Scientist: The target is GrpE from an uncultured bacterium: MTTKDENQIENKNEDTNDFESLENEINELKNKEQEEIEWDFTKAVSELNLLKDSLARAQADYQNLLRRVERDKLDMWIYITSNVVLKILPFVDNLERLISVTPEDLQCGSLFEWIKSTYSGIIKTLESMWIKSYDSIWQEVDANLHEVMSQLPWKQWVIIQEFEKWYKLQDKIIRHAKVIVGNWEE

The starting nanobody, numbered sequentially along its chain, is: QVQLQQSGGGLVQAGGSLRLSCAASGRTGYLYYTGWFRQAPGKEREFVGGINWITGSTTYADSVRGRFTISRDDAKATVYLQMNSLKPEDTAVYYCATQIMYLPGGPYPAEDIWGQGTQVTVSS

Folding the sequences together gives this model.
């Protein structure tokens, strides 16, 4: 097919029509190629935009997950710490009671001072963990803080004895105080 | 047995200061909590504040917070109520009370011991 010369001299009218027809075919082929290139580019841009959108959603989901994890870590720490401390508090109460009922003749020894220092050290350690205790003696009962165990003749709703102090971790009540209240004016 | 002897009180002008004392005598090794109460004429007795002998922690009623201070002297088994910025509405008979814990083998709950009362009068 390298012999191109013979085909182009046959007919002046045919040559004119053949030349215009060939030029029209070349232009149509160029237009089709350009349309294919534009379609491929448009498809690539569309796929790029879909991937960008998918990436943005994945990044947003990841940031939301991180925020949820940090919130859940704080909630878990509060929950676990409250439960562990709640199990230890009865022994802290026992130490306070031991100190409060120690006979006077035993209160001047180094053993008694060591027991008091140990108790104080436990309380300071709890405070360093944002855990605080509060005295309720002779205050009015508050259903959010106190559990009434029994009643005696005294001013109604005034706490006359406390068996267990109430404790708080930051703003959360860990343990309600166990108290005896008055049931009428004394 | 524990007994409480109150001292201090008297007449003072508004804005003045007074210091009340509550001295415990007897078996003072069992003191658990000492509190101050007051009763104005025609009114119910109200809690003013108190101190825990084991921890030294203090508690105050809202009406006196920031103006009254409770302290103690362990050696004298004495509790003090320092009253500053006194107002006419602070006029009352002031009582101290101490809660003591029963000895091992004794009945529970604790026993309350009351002082005799002292008059505080704040003139305008």

All structures and binding effects here are model predictions, so experiments might show something different.

Does the Y33K, G35N variant outperform the starting template at binding?

Colleague: No, it is predicted to underperform badly, with no reliable pose. Binder Y33 in CDR1 lies against target D135, I137 and W138, while G35 just grazes W138. Losing the ring or crowding that tryptophan could each be responsible.

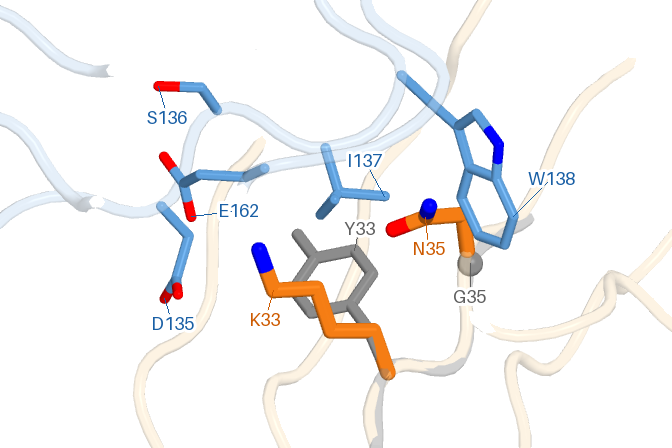
Y33K and G35N on the template's pose near target D135, I137 and W138, with old side chains gray, new ones orange and target residues blue. These views use one predicted model apiece and draw its polar contacts as dashes; the description keeps to bonds found in a majority of the models.

Scientist: Does I54K cost us anything in binding?

Colleague: Yes, predicted binding falls sharply, and the pose becomes uncertain. Binder I54 in CDR2 nestles among target E96, I99, S100 and Y119. Despite the nearby glutamate, a long, charged lysine probably suits this partly greasy site poorly.

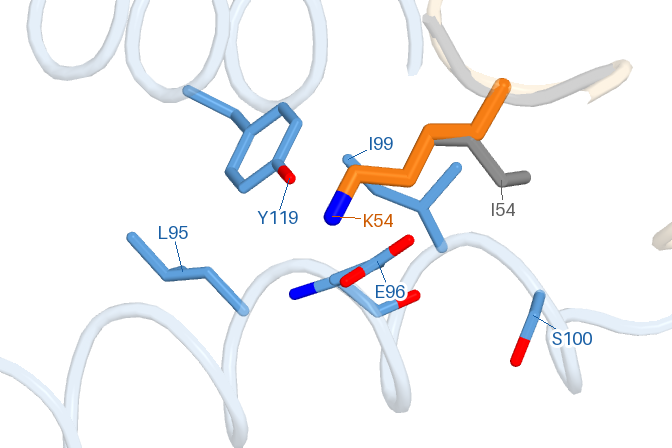
I54K on the template's pose, beside target E96, I99, S100 and Y119.

Scientist: Would Q99Y with M101W compromise the binder's hold?

Colleague: Yes, severely in the prediction, which finds no convincing pose. In CDR3, Q99 rests on target W138 and hydrogen-bonds to the I160 backbone, while M101 meets target S100. Two large rings may not fit, though neither is isolated.

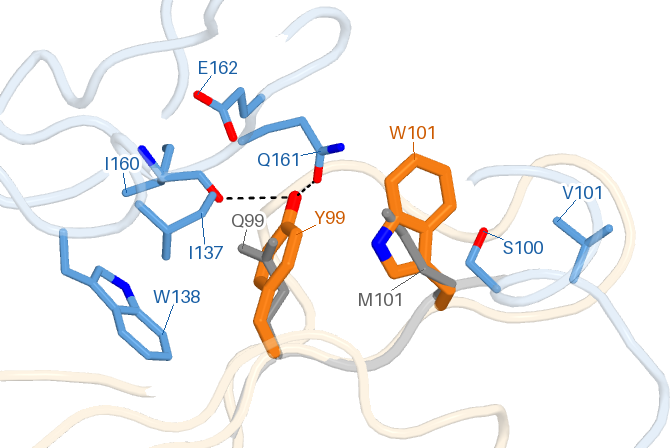
Q99Y and M101W near target S100, W138 and I160.

Scientist: What is the expected affinity change for Q99M?

Colleague: None to speak of is predicted, so the template stays. Methionine gives up the backbone hydrogen bond but contacts target W138, W154 and I160. The pose shifts, adding a bond from binder S57 to target D135 and breaking the salt bridge from binder E44 to target K155. Gains and losses seem to cancel.

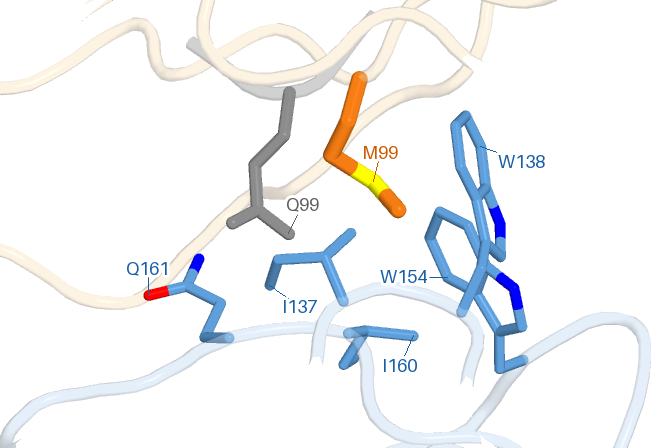
Q99M among target W138, W154 and I160.

Scientist: Are Y30F, Y33W and D112F together harmful or helpful to the complex?

Colleague: Very harmful, by prediction, leaving no dependable pose. Binder Y30 leans on target P103, while Y33 and, lightly, D112 touch target W138. Extra bulk around that tryptophan is a possible cause, but so is losing Y30's hydroxyl.

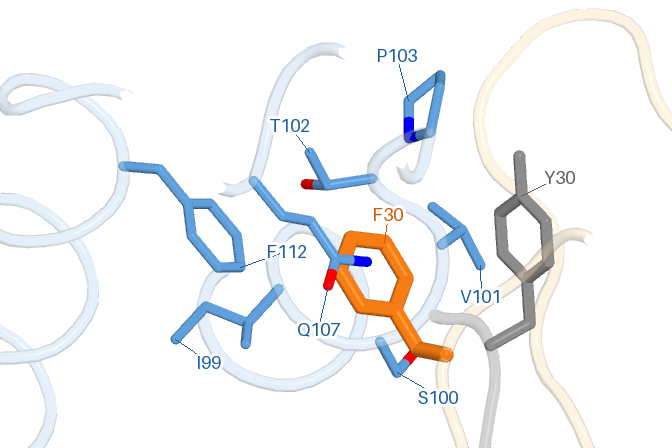
Y30F on the template's pose, near target S100, P103 and Q107.

Scientist: Is binding preserved, improved or reduced following G29D and I54S?

Colleague: Greatly reduced in the model, which cannot settle on a placement. The backbone of binder G29 hydrogen-bonds to target Q107, and aspartate might disturb that loop. Serine would also remove much of I54's nonpolar contact with target I99 and Y119.

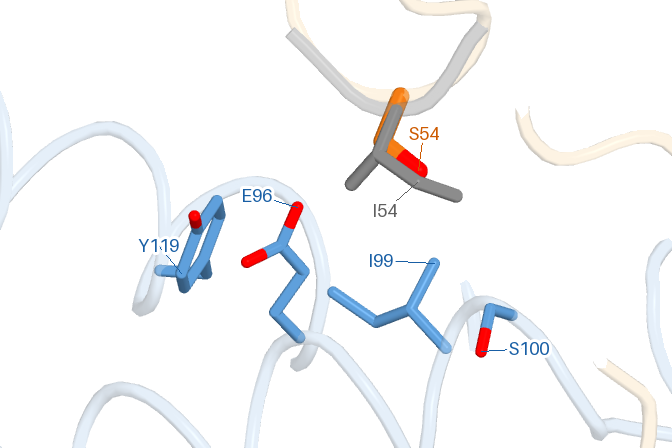
I54S on the template's pose, facing target E96, I99, S100 and Y119.

Scientist: Does the Y33K, I54A variant outperform the template?

Colleague: No, predicted binding is far weaker, without a trustworthy pose. It removes the ring beside target W138 and shortens the side chain against target I99, so two patches probably suffer at once.

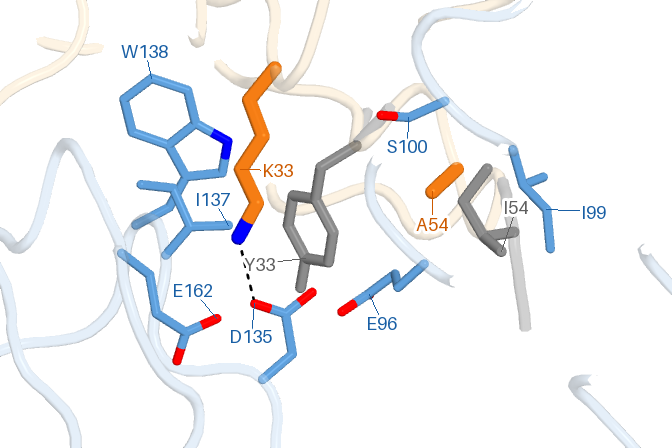
I54A and Y33K near target I99, S100, D135 and W138.

Scientist: Does I54V cost us any binding?

Colleague: No, it gains predicted binding and becomes the template. Valine keeps the contacts with target E96, I99, S100 and Y119. A branched, nonpolar side chain one carbon smaller may fit more comfortably, though the unchanged contacts don't show why.

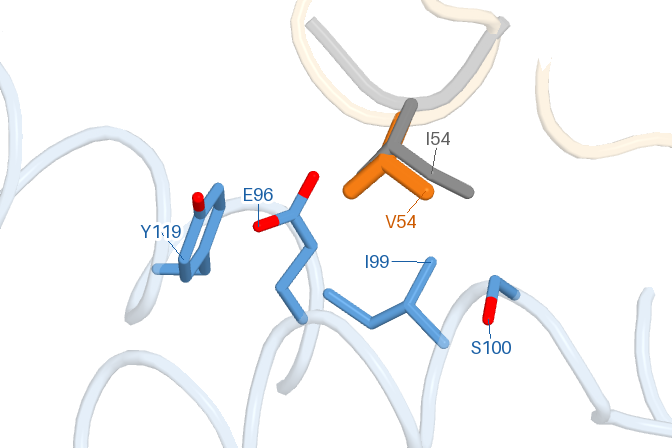
I54V against target E96, I99, S100 and Y119.

Scientist: Would Y102N, P107V and A110E compromise the hold?

Colleague: Yes, the modelled hold weakens. Binder Y102 brushes target R97 and V101, A110 brushes target Q161, and P107 has no lasting contact. None of the replacements engages the target steadily. Binder Y32 and M101 also lose packing against target E96 and R97, which may outweigh new CDR1 contacts with target E104.

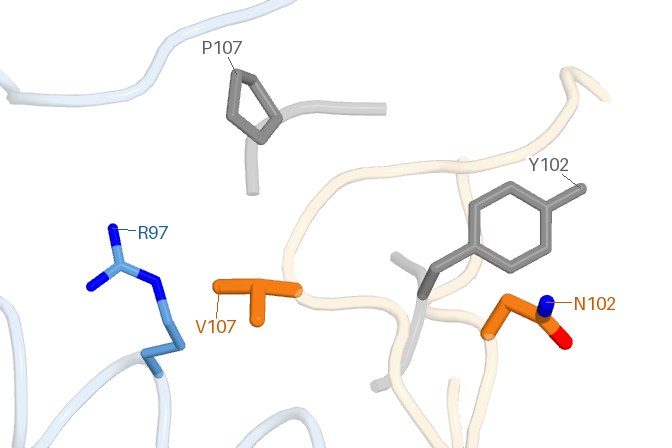
P107V and Y102N near target R97, with the template laid onto the variant's pose.

Scientist: What affinity change is expected for R27A, T55R and L103V?

Colleague: A predicted decrease. Where binder T55 simply rests on target Y119, arginine hydrogen-bonds to Y119, S133 and Y167. However, binder position 103 largely withdraws from target V101, and position 27 loses a positive charge near target E104. Those losses may matter more than the added bonds.

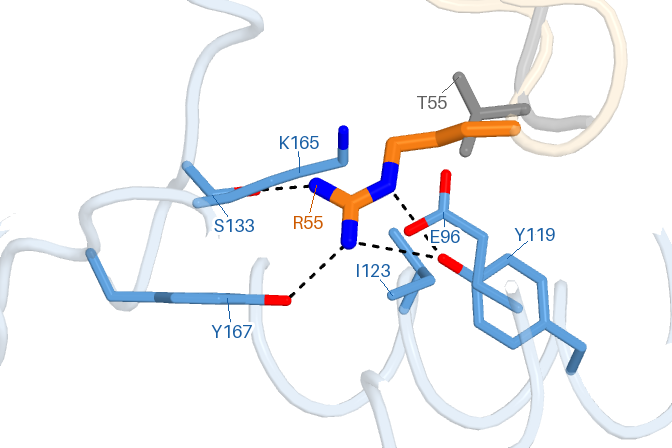
T55R among target Y119, I123, S133, K165 and Y167.

Scientist: Is G29S harmful or helpful?

Colleague: Strongly harmful in the prediction, with no credible pose. Binder G29 only skims target T102, E104 and Q107. I infer that the loop needs glycine's backbone freedom or lacks room for a side chain, which also fits the variant containing G29D.

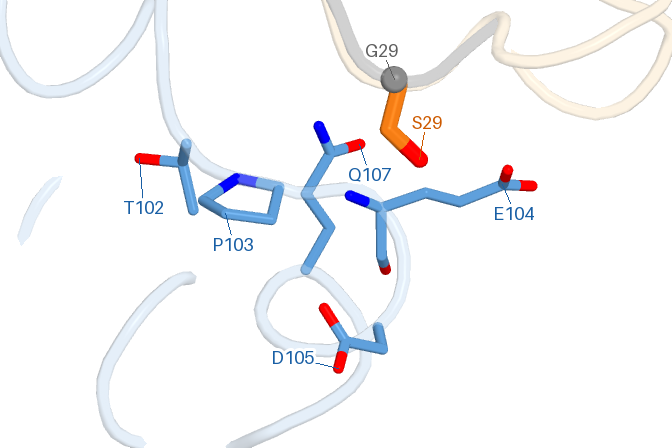
G29S on the template's pose, beside target T102, E104 and Q107.

Scientist: Do Y30S, Y33K and P109N preserve, improve or reduce binding?

Colleague: They reduce predicted binding drastically, and the placement is unreliable. In the template, Y30 lightly meets target S100 through T102, and P109 lightly meets target Q161. Y33K again removes the ring from target W138, making it a suspect, but it never appears alone.

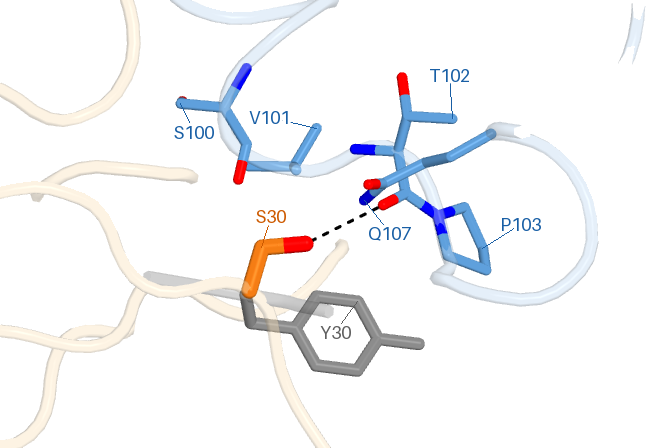
Y30S near target S100, V101, T102 and P103.

Scientist: Does the S57L, M101Q variant outperform the template?

Colleague: No, they are predicted to perform alike. Binder position 57 stays peripheral, grazing target S133 as well as D135. Position 101 trades packing on target R97 for faint contacts with S100, V101 and E162. New CDR1 backbone bonds to target E104 may compensate.

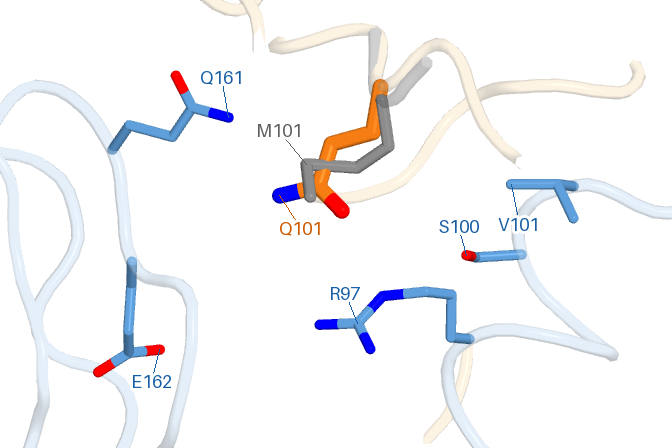
M101Q near target R97, S100, V101 and E162.

Scientist: Does S57L alone cost us anything?

Colleague: No, predicted binding holds, and the template is unchanged. Leucine again makes only glancing contact with target S133 and D135, probably too little to matter. Binder G29 gains a backbone bond to target E104, while M101 leaves target R97.

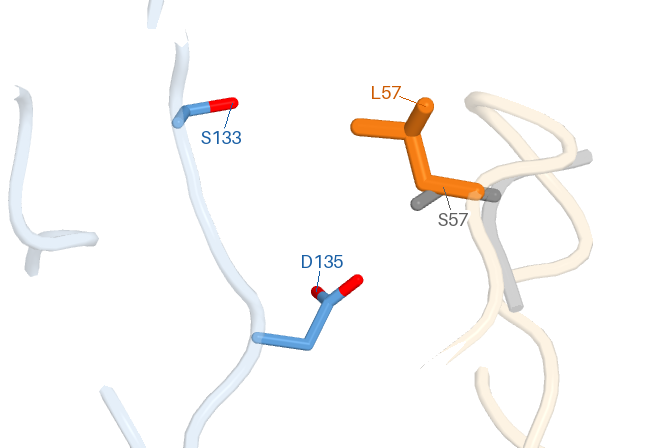
S57L beside target S133 and D135.

Scientist: Would A97L with P109I compromise the hold?

Colleague: Yes, heavily according to the model, which offers no secure pose. Binder A97 sits against target W138, where leucine may be too large. P109 has only slight contact with target Q161, but replacing it could reshape CDR3.

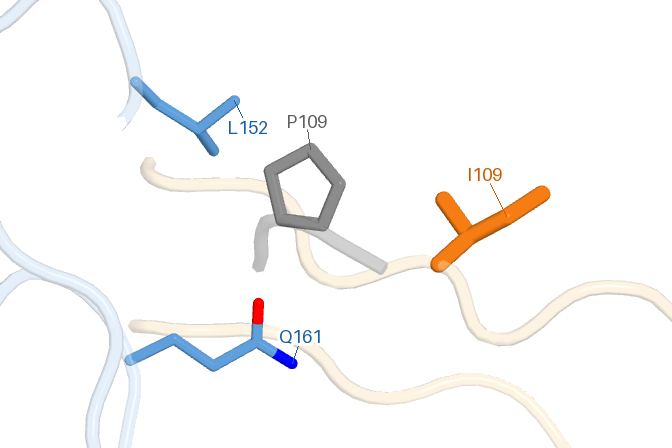
P109I on the template's pose, near target L152 and Q161.

Scientist: What is the expected affinity change for T55S, S57L and P109R?

Colleague: A predicted increase, and all three enter the template. Serine eases off target Y119, leucine remains marginal, and arginine finds no stable partner. Binder Y32 gains a hydrogen bond to target K165, so the benefit may be indirect. S57L alone is neutral, which points toward the other replacements or the combination.

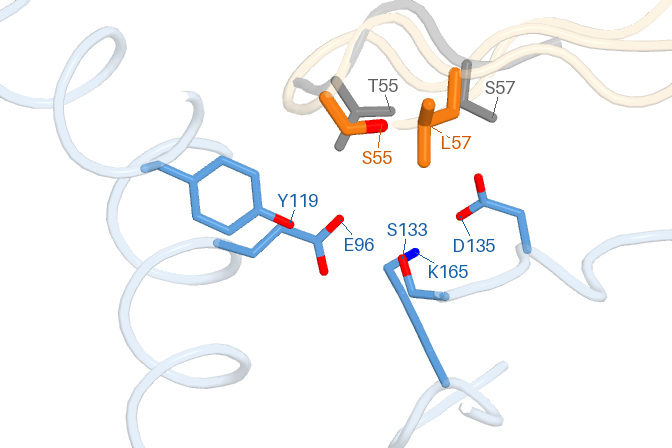
T55S and S57L near target Y119, S133, D135 and K165.

Scientist: Are M101Q and P107I harmful or helpful?

Colleague: Helpful, by prediction, so both join the template. Binder M101 only brushes target S100 and V101, whereas glutamine's amide hydrogen-bonds to S100. Position 107 still makes no steady contact, but binder Y108 settles against target V101, and the T28 backbone bonds to target E104. Since the earlier M101Q variant is neutral, glutamine cannot take sole credit.

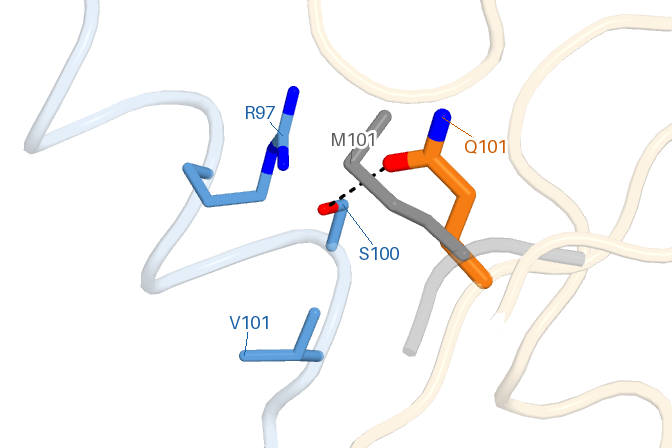
M101Q beside target R97, S100 and V101.

Scientist: Is binding preserved, improved or reduced following Y102K?

Colleague: Preserved in the prediction, so the template stays. Both side chains merely graze target V101, suggesting that the ring contributes little here.

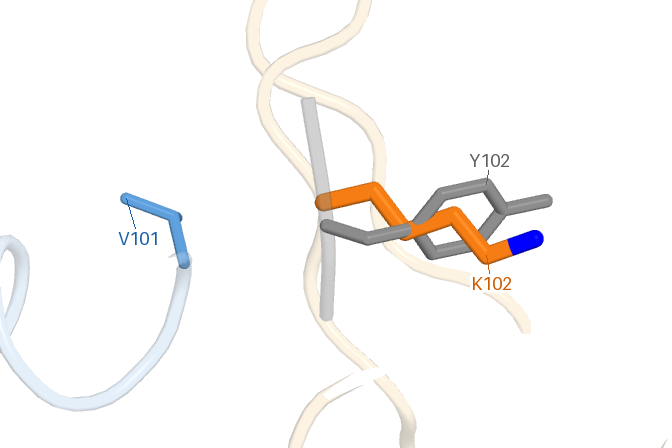
Y102K near target V101.

Scientist: Which design is best overall?

Colleague: The one carrying I54V, T55S, S57L, M101Q, P107I and P109R. Its modelled interface is confident, and it is predicted to bind far better than the start.

Its sequence is: QVQLQQSGGGLVQAGGSLRLSCAASGRTGYLYYTGWFRQAPGKEREFVGGINWVSGLTTYADSVRGRFTISRDDAKATVYLQMNSLKPEDTAVYYCATQIQYLPGGIYRAEDIWGQGTQVTVSS

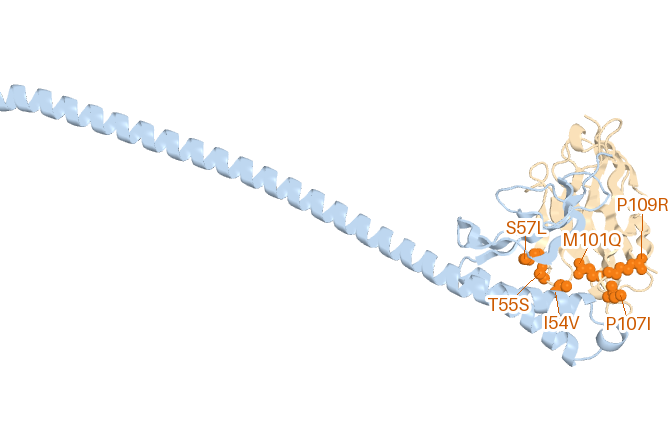
The final complex, with the target pale blue, the binder pale orange and side chains that differ from the start as orange spheres.

Scientist: What does this target want from a binder?

Colleague: The predictions favor enclosing target W138 with the binder's aromatic Y33, F37 and F47, small A97, and polar Q99 and D112. Against target E96, I99, S100 and Y119, they favor a compact, branched, nonpolar residue at binder position 54, with valine the best tried. At position 29 they favor glycine, whose backbone bonds to target E104 and Q107.

Hydrogen bonds complete the modelled interface: binder Y32 to target E96 and K165, N52 to E96 and D135, and Q101 to S100. Binder L103 and Y108 cover target V101, while binder R27 and E44 form salt bridges with target E104 and K155. Binder positions 57 and 102 appear tolerant.

The predictions argue against lysine at binder position 54 and even a small side chain at 29. Less certainly, because those replacements come in groups, they discourage replacing Y33 or crowding target W138.